User: The target is a methyltransferase from Rhodobacterales.

Target sequence: MSRRLPPTASVADQREDGKLHAPAAARNADAICAVLTDHAPATGRALEIASGTGQHVVAFARALPGLHWHPTEIDPARRASIDAHVTEAALPNIAPAQPLDATEPDWAAKWAPVDMVVLVNLLHLVSAPEARQILNGVASALAPGGVFVLYGPFRRNGALTSDGDRRFDAELRGADPLIGYKDDLAVAGWLRNSGLEHGGQIEMPANNLALVARKPV

Starting minibinder: MKKPVEELTRSERITFLEAATAATSGPEGFNEASSLYESSKGSAEALAEADREFERQIAIFREVTAGL

A model of the two together, with the target as the first chain:
């Protein structure tokens, strides 16, 4: 028997067209786009893992029109939201949303090769083994010379560095003791172990980080 | 490390956690509430408002994840 999300779990803007809205996605899109613009290739295929409501992939496709964007989500209701946002934007460089669970082994075979992968706000929601599986898949999916941008909250050298981060991590671990914020140095090591070169760590609004990694040529 | 918590499915867990993050605005929302503490400048009323915001966000998150 499958579980259903409670009504209060729906993101707030219930505009009859099936579009979901996450206010954080609207607020951080410009900062994330700036990082993507600095590191992305001029042309190619871009995969977004866990595209959520679809607000980000529209912003990314608008900022980076030379890339063809492939949004994904585990949840069918979120895929419907993505497709509604994409339809409204009427951009020529976004594909329909596809299902993808990046914690599964072998997901990368369907997607390889891609020139860019973007992952926003997922890594703290999975276990460390699941996070490593995601990163291994990203490395496999990337073309040689391809770029990965990972955005979200992190521990900093083992520490949670704000009250907001301490409280949110505590709520995550209360829901599942195996999940929560990953350490920035640990993730850098996991990226390296997956065969990616760490290309930078960028301070982002709301005490988040963007981590950039590249697949060798 | 203690035994892992029993899970229904990985997909259902991730979906509920994503929904809870969206409903609270996740790290952005919790860090916005933390900024209310910084802006309080020792005012008891402003500190009480920051506490109410944290309590509001925690209550939403727990309601969403109670379905796990």
């Amino acid at each position: 028997m499958s579980r259903r999300l409670p009504p209060t779990a729906s993101v707030a803007d219930q505009r009859e067209d099936g579009k979901l809205h996450a206010p954080a996605a609207a607020r951080n899109a410009d900062a994330i786009c700036a990082v993507l613009t600095d590191h992305a290739p001029a042309t190619g295929r871009a995969l977004e893992i866990a595209s959520g409501t679809g607000q980000h992939v529209v912003a990314f496709a608008r900022a980076l029109p030379g890339l063809h964007w492939h949004p994904t989500e585990i949840d069918p209701a979120r895929r419907a939201s993505i497709d509604a946002h994409v339809t409204e934007a009427a951009l020529p460089n976004i594909a329909p949303a596809q299902p993808l669970d990046a914690t599964e082994p072998d997901w990368a075979a369907k997607w390889a090769p891609v020139d860019m992968v973007v992952l926003v706000n997922l890594l703290h929601l999975v276990s460390a083994p699941e996070a490593r599986q995601i990163l291994n898949g990203v490395a496999s999916a990337l073309a040689p010379g391809g770029v990965f941008v990972l955005y979200g909250p992190f521990r900093r050298n083992g520490a949670l560095t704000s009250d907001g981060d301490r409280r949110f991590d505590a709520e995550l671990r209360g829901a599942d003791p195996l999940i929560g914020y990953k350490d920035d140095l640990a993730v850098a090591g996991w990226l390296r172990n997956s065969g990616l070169e760490h290309g930078g760590q960028i301070e982002m609004p709301a005490n988040n980080l963007a981590l950039v990694a590249r697949k060798p040529v | 490390m203690k035994k892992p918590v029993e899970e229904l499915t990985r997909s259902e867990r991730i979906t509920f956690l994503e929904a809870a993050t969206a409903a609270t605005s996740g790290p952005e929302g919790f860090n916005e509430a933390s900024s209310l503490y910084e802006s309080s400048k020792g005012s008891a009323e402003a500190l009480a408002e920051a506490d109410r915001e944290f309590e509001r966000q925690i209550a939403i998150f727990r309601e969403v994840t109670a379905g796990l």

Every structure and binding outcome here is predicted rather than measured.

Choose one label for the binder edits L8->Y/A19->I: beneficial, detrimental, or neutral.

Advisor: Detrimental, by prediction, so the starting design remains the baseline. Binder L8 originally rests against target R3, and A19 against target L5 and A9. With both enlarged, the binder cannot be placed reliably. Crowding is possible, but neither edit can be singled out.

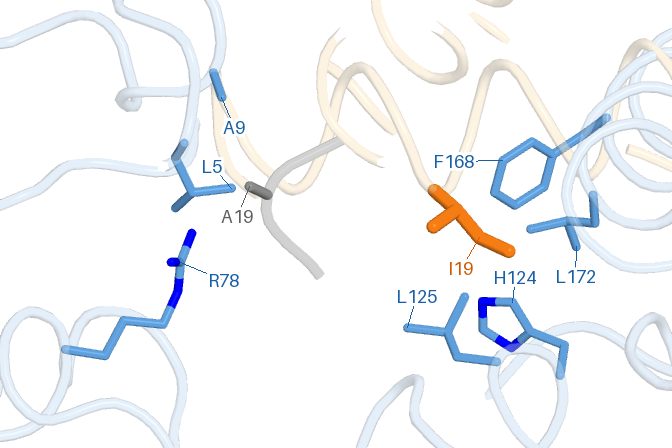
A19->I is overlaid on the baseline pose near target L5 and A9, with the old side chain gray, the new one orange and target residues blue. These views use one predicted model apiece and draw its polar contacts as dashes; the discussion ignores those that don't recur across predictions.

User: Should I expect I14->F/A19->V to boost binding?

Advisor: No, expect little change, and the baseline stays. Binder position 14 still meets target I74 and V126, and position 19 still meets target L5 and A9. The larger hydrophobic side chains seem to fit without finding new partners.

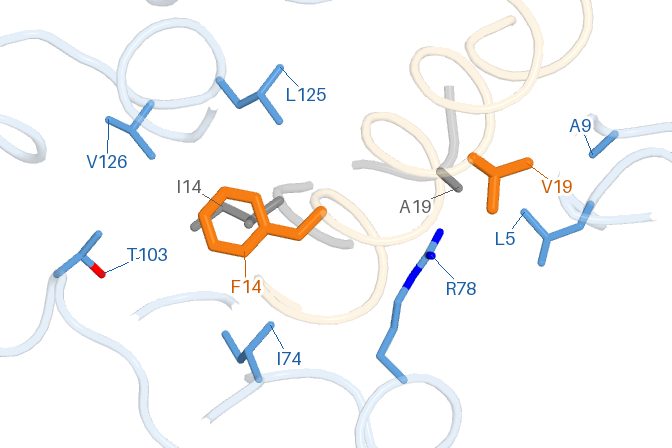
I14->F/A19->V is shown with target L5, A9, I74 and V126.

User: Is E12->D/S34->L likely to make the binder stickier toward the target?

Advisor: No, it is predicted to be less sticky, and both edits are dropped. Binder E12 only grazes target S2 and R3, while S34 lies against target D163. The variant has no dependable pose. Leucine may suit that acidic neighbor less than a small, polar serine does.

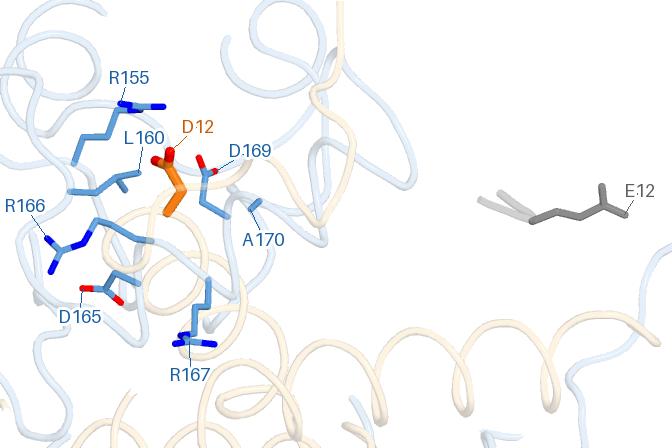
E12->D is overlaid on the baseline pose, with target R155, D165, R166 and R167 among the residues drawn.

User: Tell me if T21->S/F30->V compromises binding.

Advisor: It doesn't; predicted binding strengthens greatly, making this the new baseline. Binder T21 only brushes target L125 and F168, whereas S21 settles against L125. Binder F30 covers target G164, R167 and F168, but V30 hardly reaches G164. Less bulk may let the helix seat differently, since binder P27 gains target G164 and D165 while losing P153. The credit belongs to the pair.

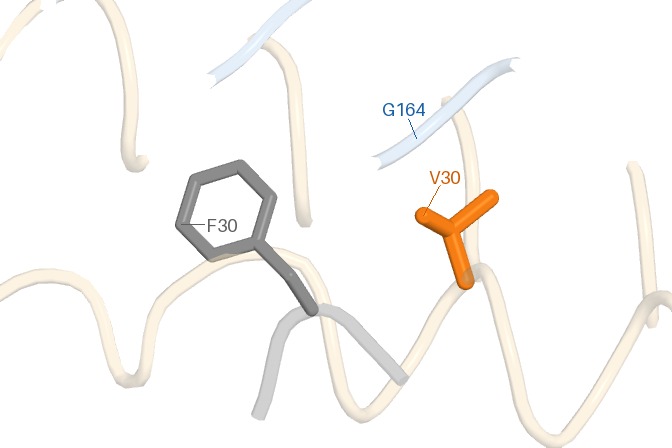
F30->V is shown beside target G164, with the old binder overlaid on the new pose.

User: Is R10->N/N31->I expected to be affinity-enhancing or affinity-reducing?

Advisor: Expected to be strongly reducing, so the baseline holds. Binder R10 hydrogen-bonds to target T103 and forms a salt bridge with E104. Binder N31 hydrogen-bonds to target S162, D165 and the A206 backbone. Asparagine lacks arginine's charge, and isoleucine's side chain cannot hydrogen-bond, which may explain why no convincing pose emerges.

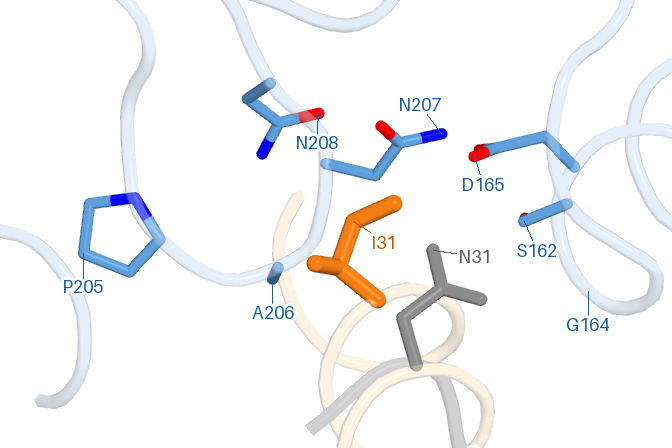
N31->I is overlaid on the baseline pose near target S162, D165 and A206.

User: Which label fits A23->L/S40->G: beneficial, detrimental, or neutral?

Advisor: Highly beneficial in the prediction, and both edits join the baseline. Binder A23 only skims target V11, while L23 reaches the ring of target F168, a good hydrophobic partner. Binder loop position 40 has no stable contact either way. The pose also shifts, letting the backbones of binder M1 and V5 hydrogen-bond to target A175 and D176, respectively. Leucine looks the likelier contributor, though this step does not isolate it.

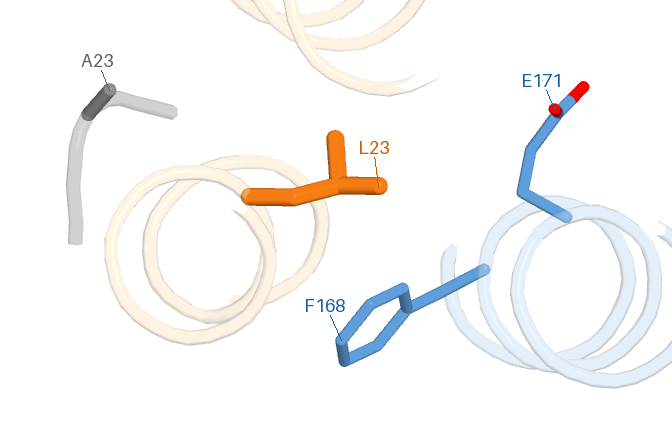
A23->L is shown with target F168 and E171, with the old binder overlaid on the new pose.

User: Should I expect a boost from N31->L/F61->V?

Advisor: No, expect a steep decline; neither edit is kept. Binder L31 still touches target A206 but loses asparagine's hydrogen bonds to target S162, D165 and A206. On the binder's second helix, F61 lies across target E171, L172 and A175, which valine seems too short to reach. Either loss could matter.

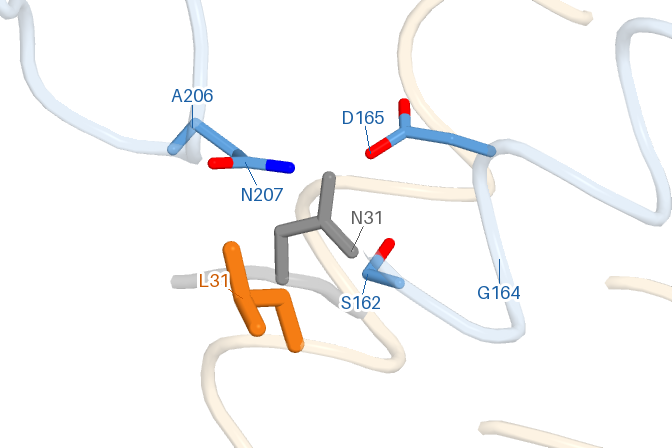
N31->L is shown with target S162, D165 and A206.

User: Is R13->K/E18->W likely to make the binder stickier?

Advisor: No, it is modelled as far less sticky, so the baseline stands. Binder position 13 switches its salt bridge from target E130 to D176. Binder W18 replaces an acid close to target D75 and contacts target G52, R78 and L125. That sounds favorable, but the pose shifts and binder M1 and V5 lose their backbone hydrogen bonds, perhaps outweighing the local gain.

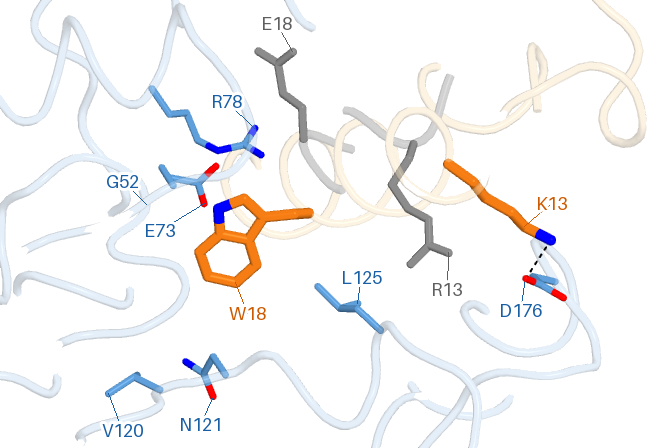
R13->K/E18->W is shown with target G52, R78, L125 and D176.

User: Tell me if P4->E/E32->Q compromises binding.

Advisor: Yes, predicted binding is badly compromised, and the edits are discarded. Binder P4 lightly touches target D176 and L178, while E4 finds no lasting partner. Binder E32 grazes target R27, while Q32 hydrogen-bonds to the target A206 backbone. The pose moves, again breaking the bonds from binder M1 and V5. Proline's rigidity may help hold that loop in place.

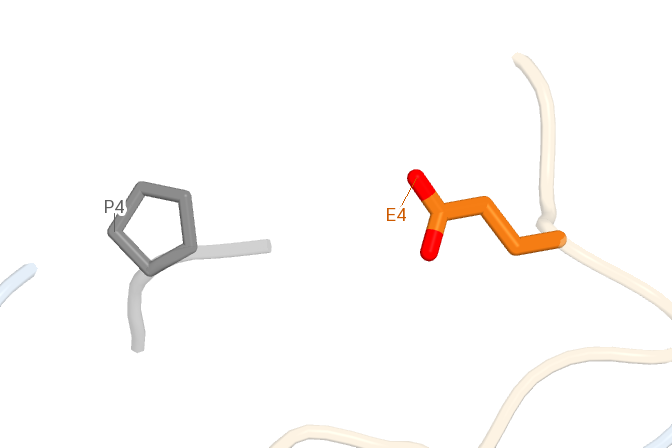
P4->E is shown with the old binder overlaid on the new pose and no target residue close enough to draw.

User: Would E18->L/D51->F be expected to enhance or reduce affinity?

Advisor: Expected to reduce it sharply, leaving the baseline as it is. Binder L18 trades a like-charge approach to target D75 for contact with target L122 and L125, while F51 gives up a salt bridge to target R167. As with W18, the pose shifts and the binder's N-terminal hydrogen bonds disappear. A hydrophobic residue at 18 may pull the helix out of position, though neither step tests that alone.

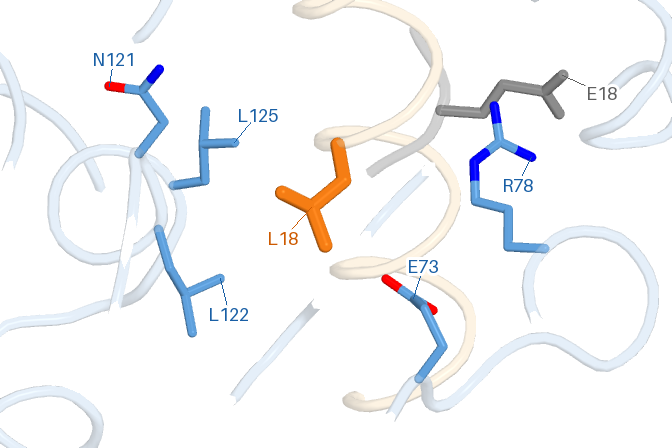
E18->L is shown with target R78, L122 and L125.

User: Is R10->V/A20->N beneficial, detrimental, or neutral?

Advisor: Predicted to be detrimental, so it is not carried forward. Binder V10 keeps contact with target I74 but loses arginine's salt bridges to target D101 and E104. Binder N20 meets target L125 as alanine does, now placing a polar amide against a hydrophobic side chain. Both changes plausibly cost something.

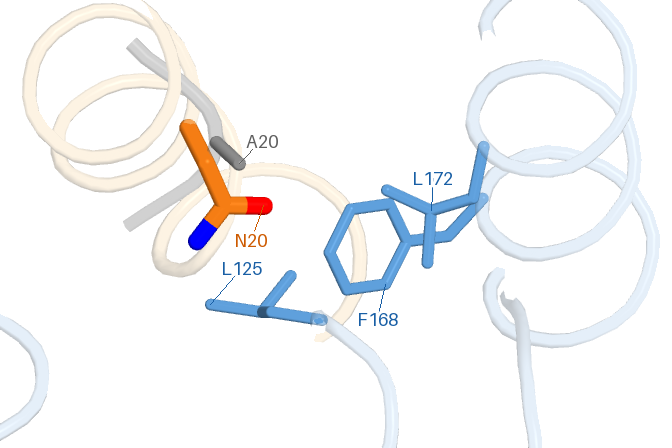
A20->N is shown with target L125, F168 and L172.

User: Should I expect A20->W/P27->A to boost binding?

Advisor: No, expect a decline, and the baseline stays. Binder position 20 leaves target L125 to spread over target F168, E171, L172 and A175, while binder T65 loses A175. Binder A27 keeps target F168 but lacks proline's contact with G164. Tryptophan may be competing for surface the second helix already covers.

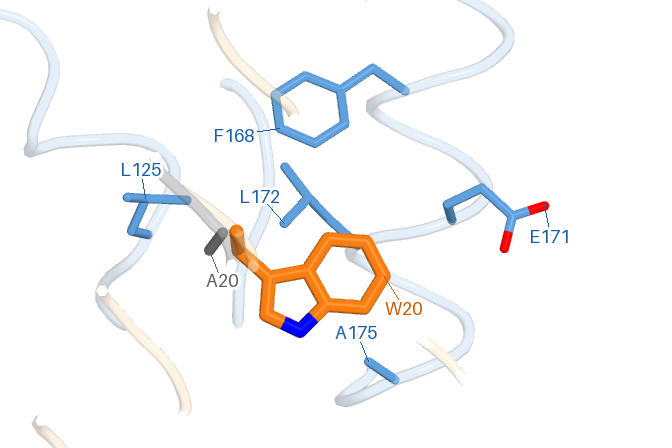
A20->W is shown with target L125, F168, E171, L172 and A175.

User: Is the binder likely to be stickier with V5->L/I14->L?

Advisor: No, predicted binding is about the same, and neither edit is adopted. Binder L5 retains valine's contacts with target D176 and I179, including the backbone hydrogen bond to D176. Binder L14 sits against target I74 and D75 just as isoleucine does. Both sites appear to accept a similar aliphatic side chain.

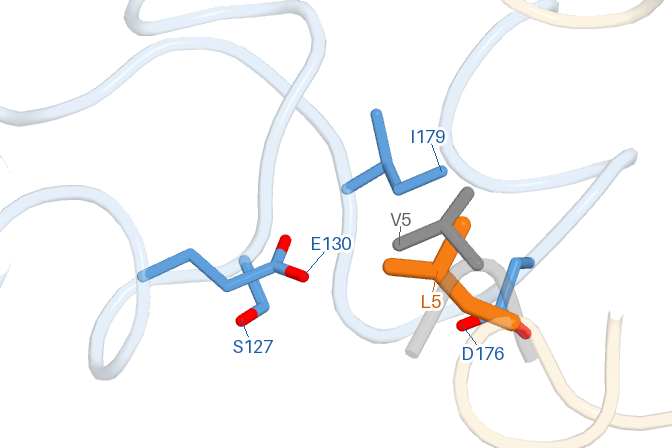
V5->L is shown with target S127, E130, D176 and I179.

User: Tell me whether M1->F/V5->E compromises binding.

Advisor: Yes, severely in the prediction, so the baseline is retained. Binder F1 loses methionine's hold on target A175. Binder E5 leaves target D176 and I179 and merely brushes target S2 as the pose shifts. Repulsion between glutamate and target D176 is a plausible cause, since even backbone hydrogen bonds need side chains that suit their surroundings.

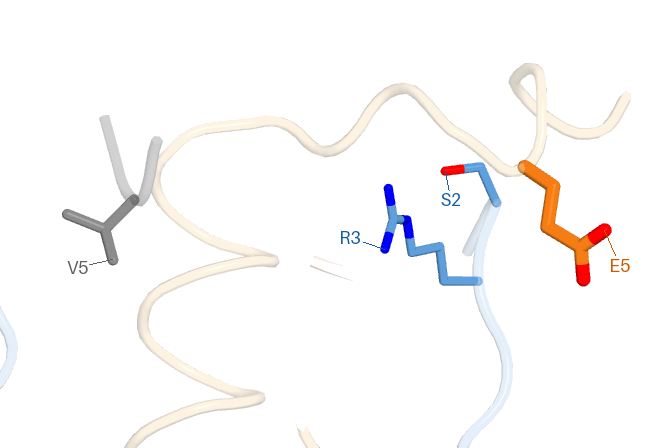
V5->E is shown with target S2 and R3, with the old binder overlaid on the new pose.

User: Is P27->M/E63->R expected to be affinity-enhancing or affinity-reducing?

Advisor: Expected to be enhancing, and the pair enters the baseline. Binder P27 contacts target G164 and F168, whereas M27 contacts target P153 and F168. Its long, flexible side chain may fill this hydrophobic patch better. Binder position 63 goes from no stable contact to a faint one with target T8, so methionine offers the clearer explanation, although the charge reversal could contribute.

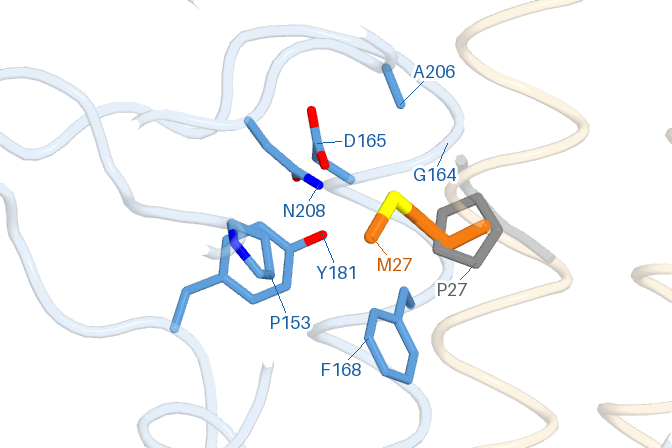
P27->M is shown with target P153, G164, F168 and Y181.

User: Choose one label for D51->Y/E55->L: beneficial, detrimental, or neutral.

Advisor: Neutral, as computed, so the baseline keeps both acids. Binder D51 and E55 each form a salt bridge with target R167. After the edits, Y51 hydrogen-bonds to target D163 and L55 scarcely reaches target R167. Either those bridges add little or the new bond offsets their loss.

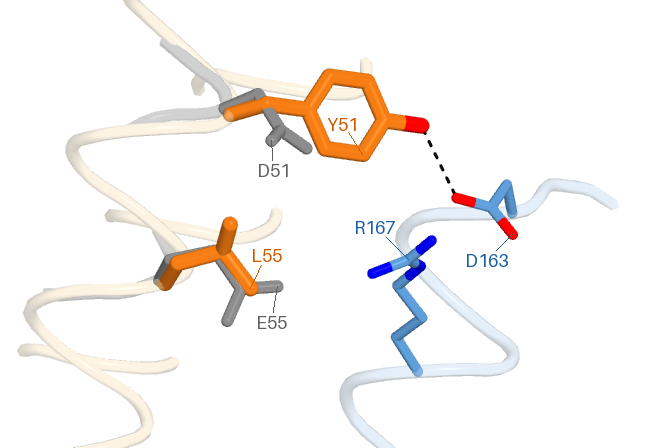
D51->Y/E55->L is shown with target D163 and R167.

User: Should I expect stronger binding from S11->Q/V64->F?

Advisor: No, expect essentially no change, and the baseline stands. Binder position 11 has no regular partner before or after. Binder V64 touches target L5, and F64 extends that to target R3, R4 and P6. Meanwhile binder F61 loses target L172 and binder T65 loses target A175, so the gains and losses may cancel.

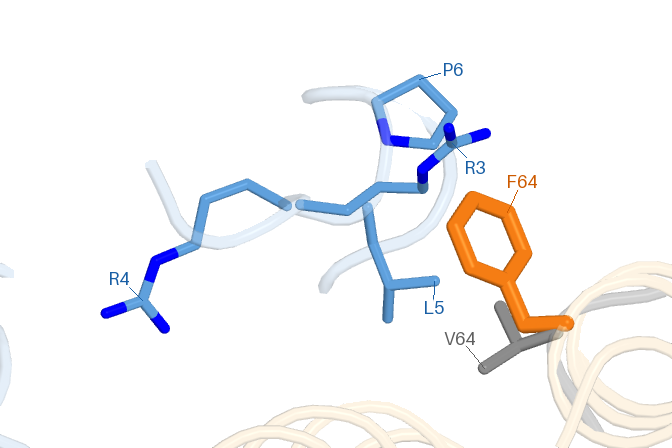
V64->F is shown with target R3, R4, L5 and P6.

User: Which design comes out best overall, and what does this target want from a binder?

Advisor: The best carries T21->S/F30->V, A23->L/S40->G and P27->M/E63->R. It is predicted to bind far better than the start, with a confidently modelled interface.

Its sequence is: MKKPVEELTRSERITFLEAASALTSGMEGVNEASSLYESGKGSAEALAEADREFERQIAIFRRVTAGL

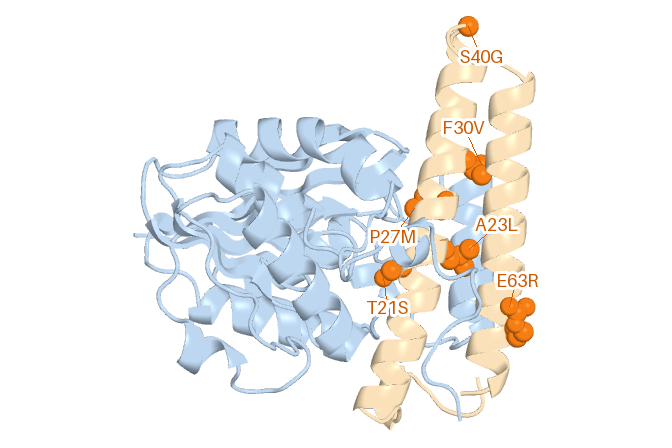
The whole complex shows the target in pale blue and the binder in pale orange, with side chains that differ from the start as orange spheres.

The predictions favor hydrophobic side chains around target F168, supplied by binder L23, M27 and F54, with aromatic F61 against target L172 and A175. They favor small residues nearby, as in binder A20, S21 and V30.

Polar contacts flank this center. The preferred designs keep binder N31 for hydrogen bonds to target S162, D165 and A206, and binder R10 and R13 for salt bridges to target D101 and E130. They also keep the binder's N-terminal loop against target A175 and D176, with M1, P4 and an aliphatic residue at 5. Binder positions 14 and 64 appear to tolerate other hydrophobic residues.

Because the edits come in pairs, the warnings are inferences. The predictions disfavor hydrophobic replacements at binder 18 or 31, losing the charge at 10, enlarging 20, and acids at 4 or 5. Above all, they disfavor new contacts that come at the cost of the N-terminal loop's hold on the target.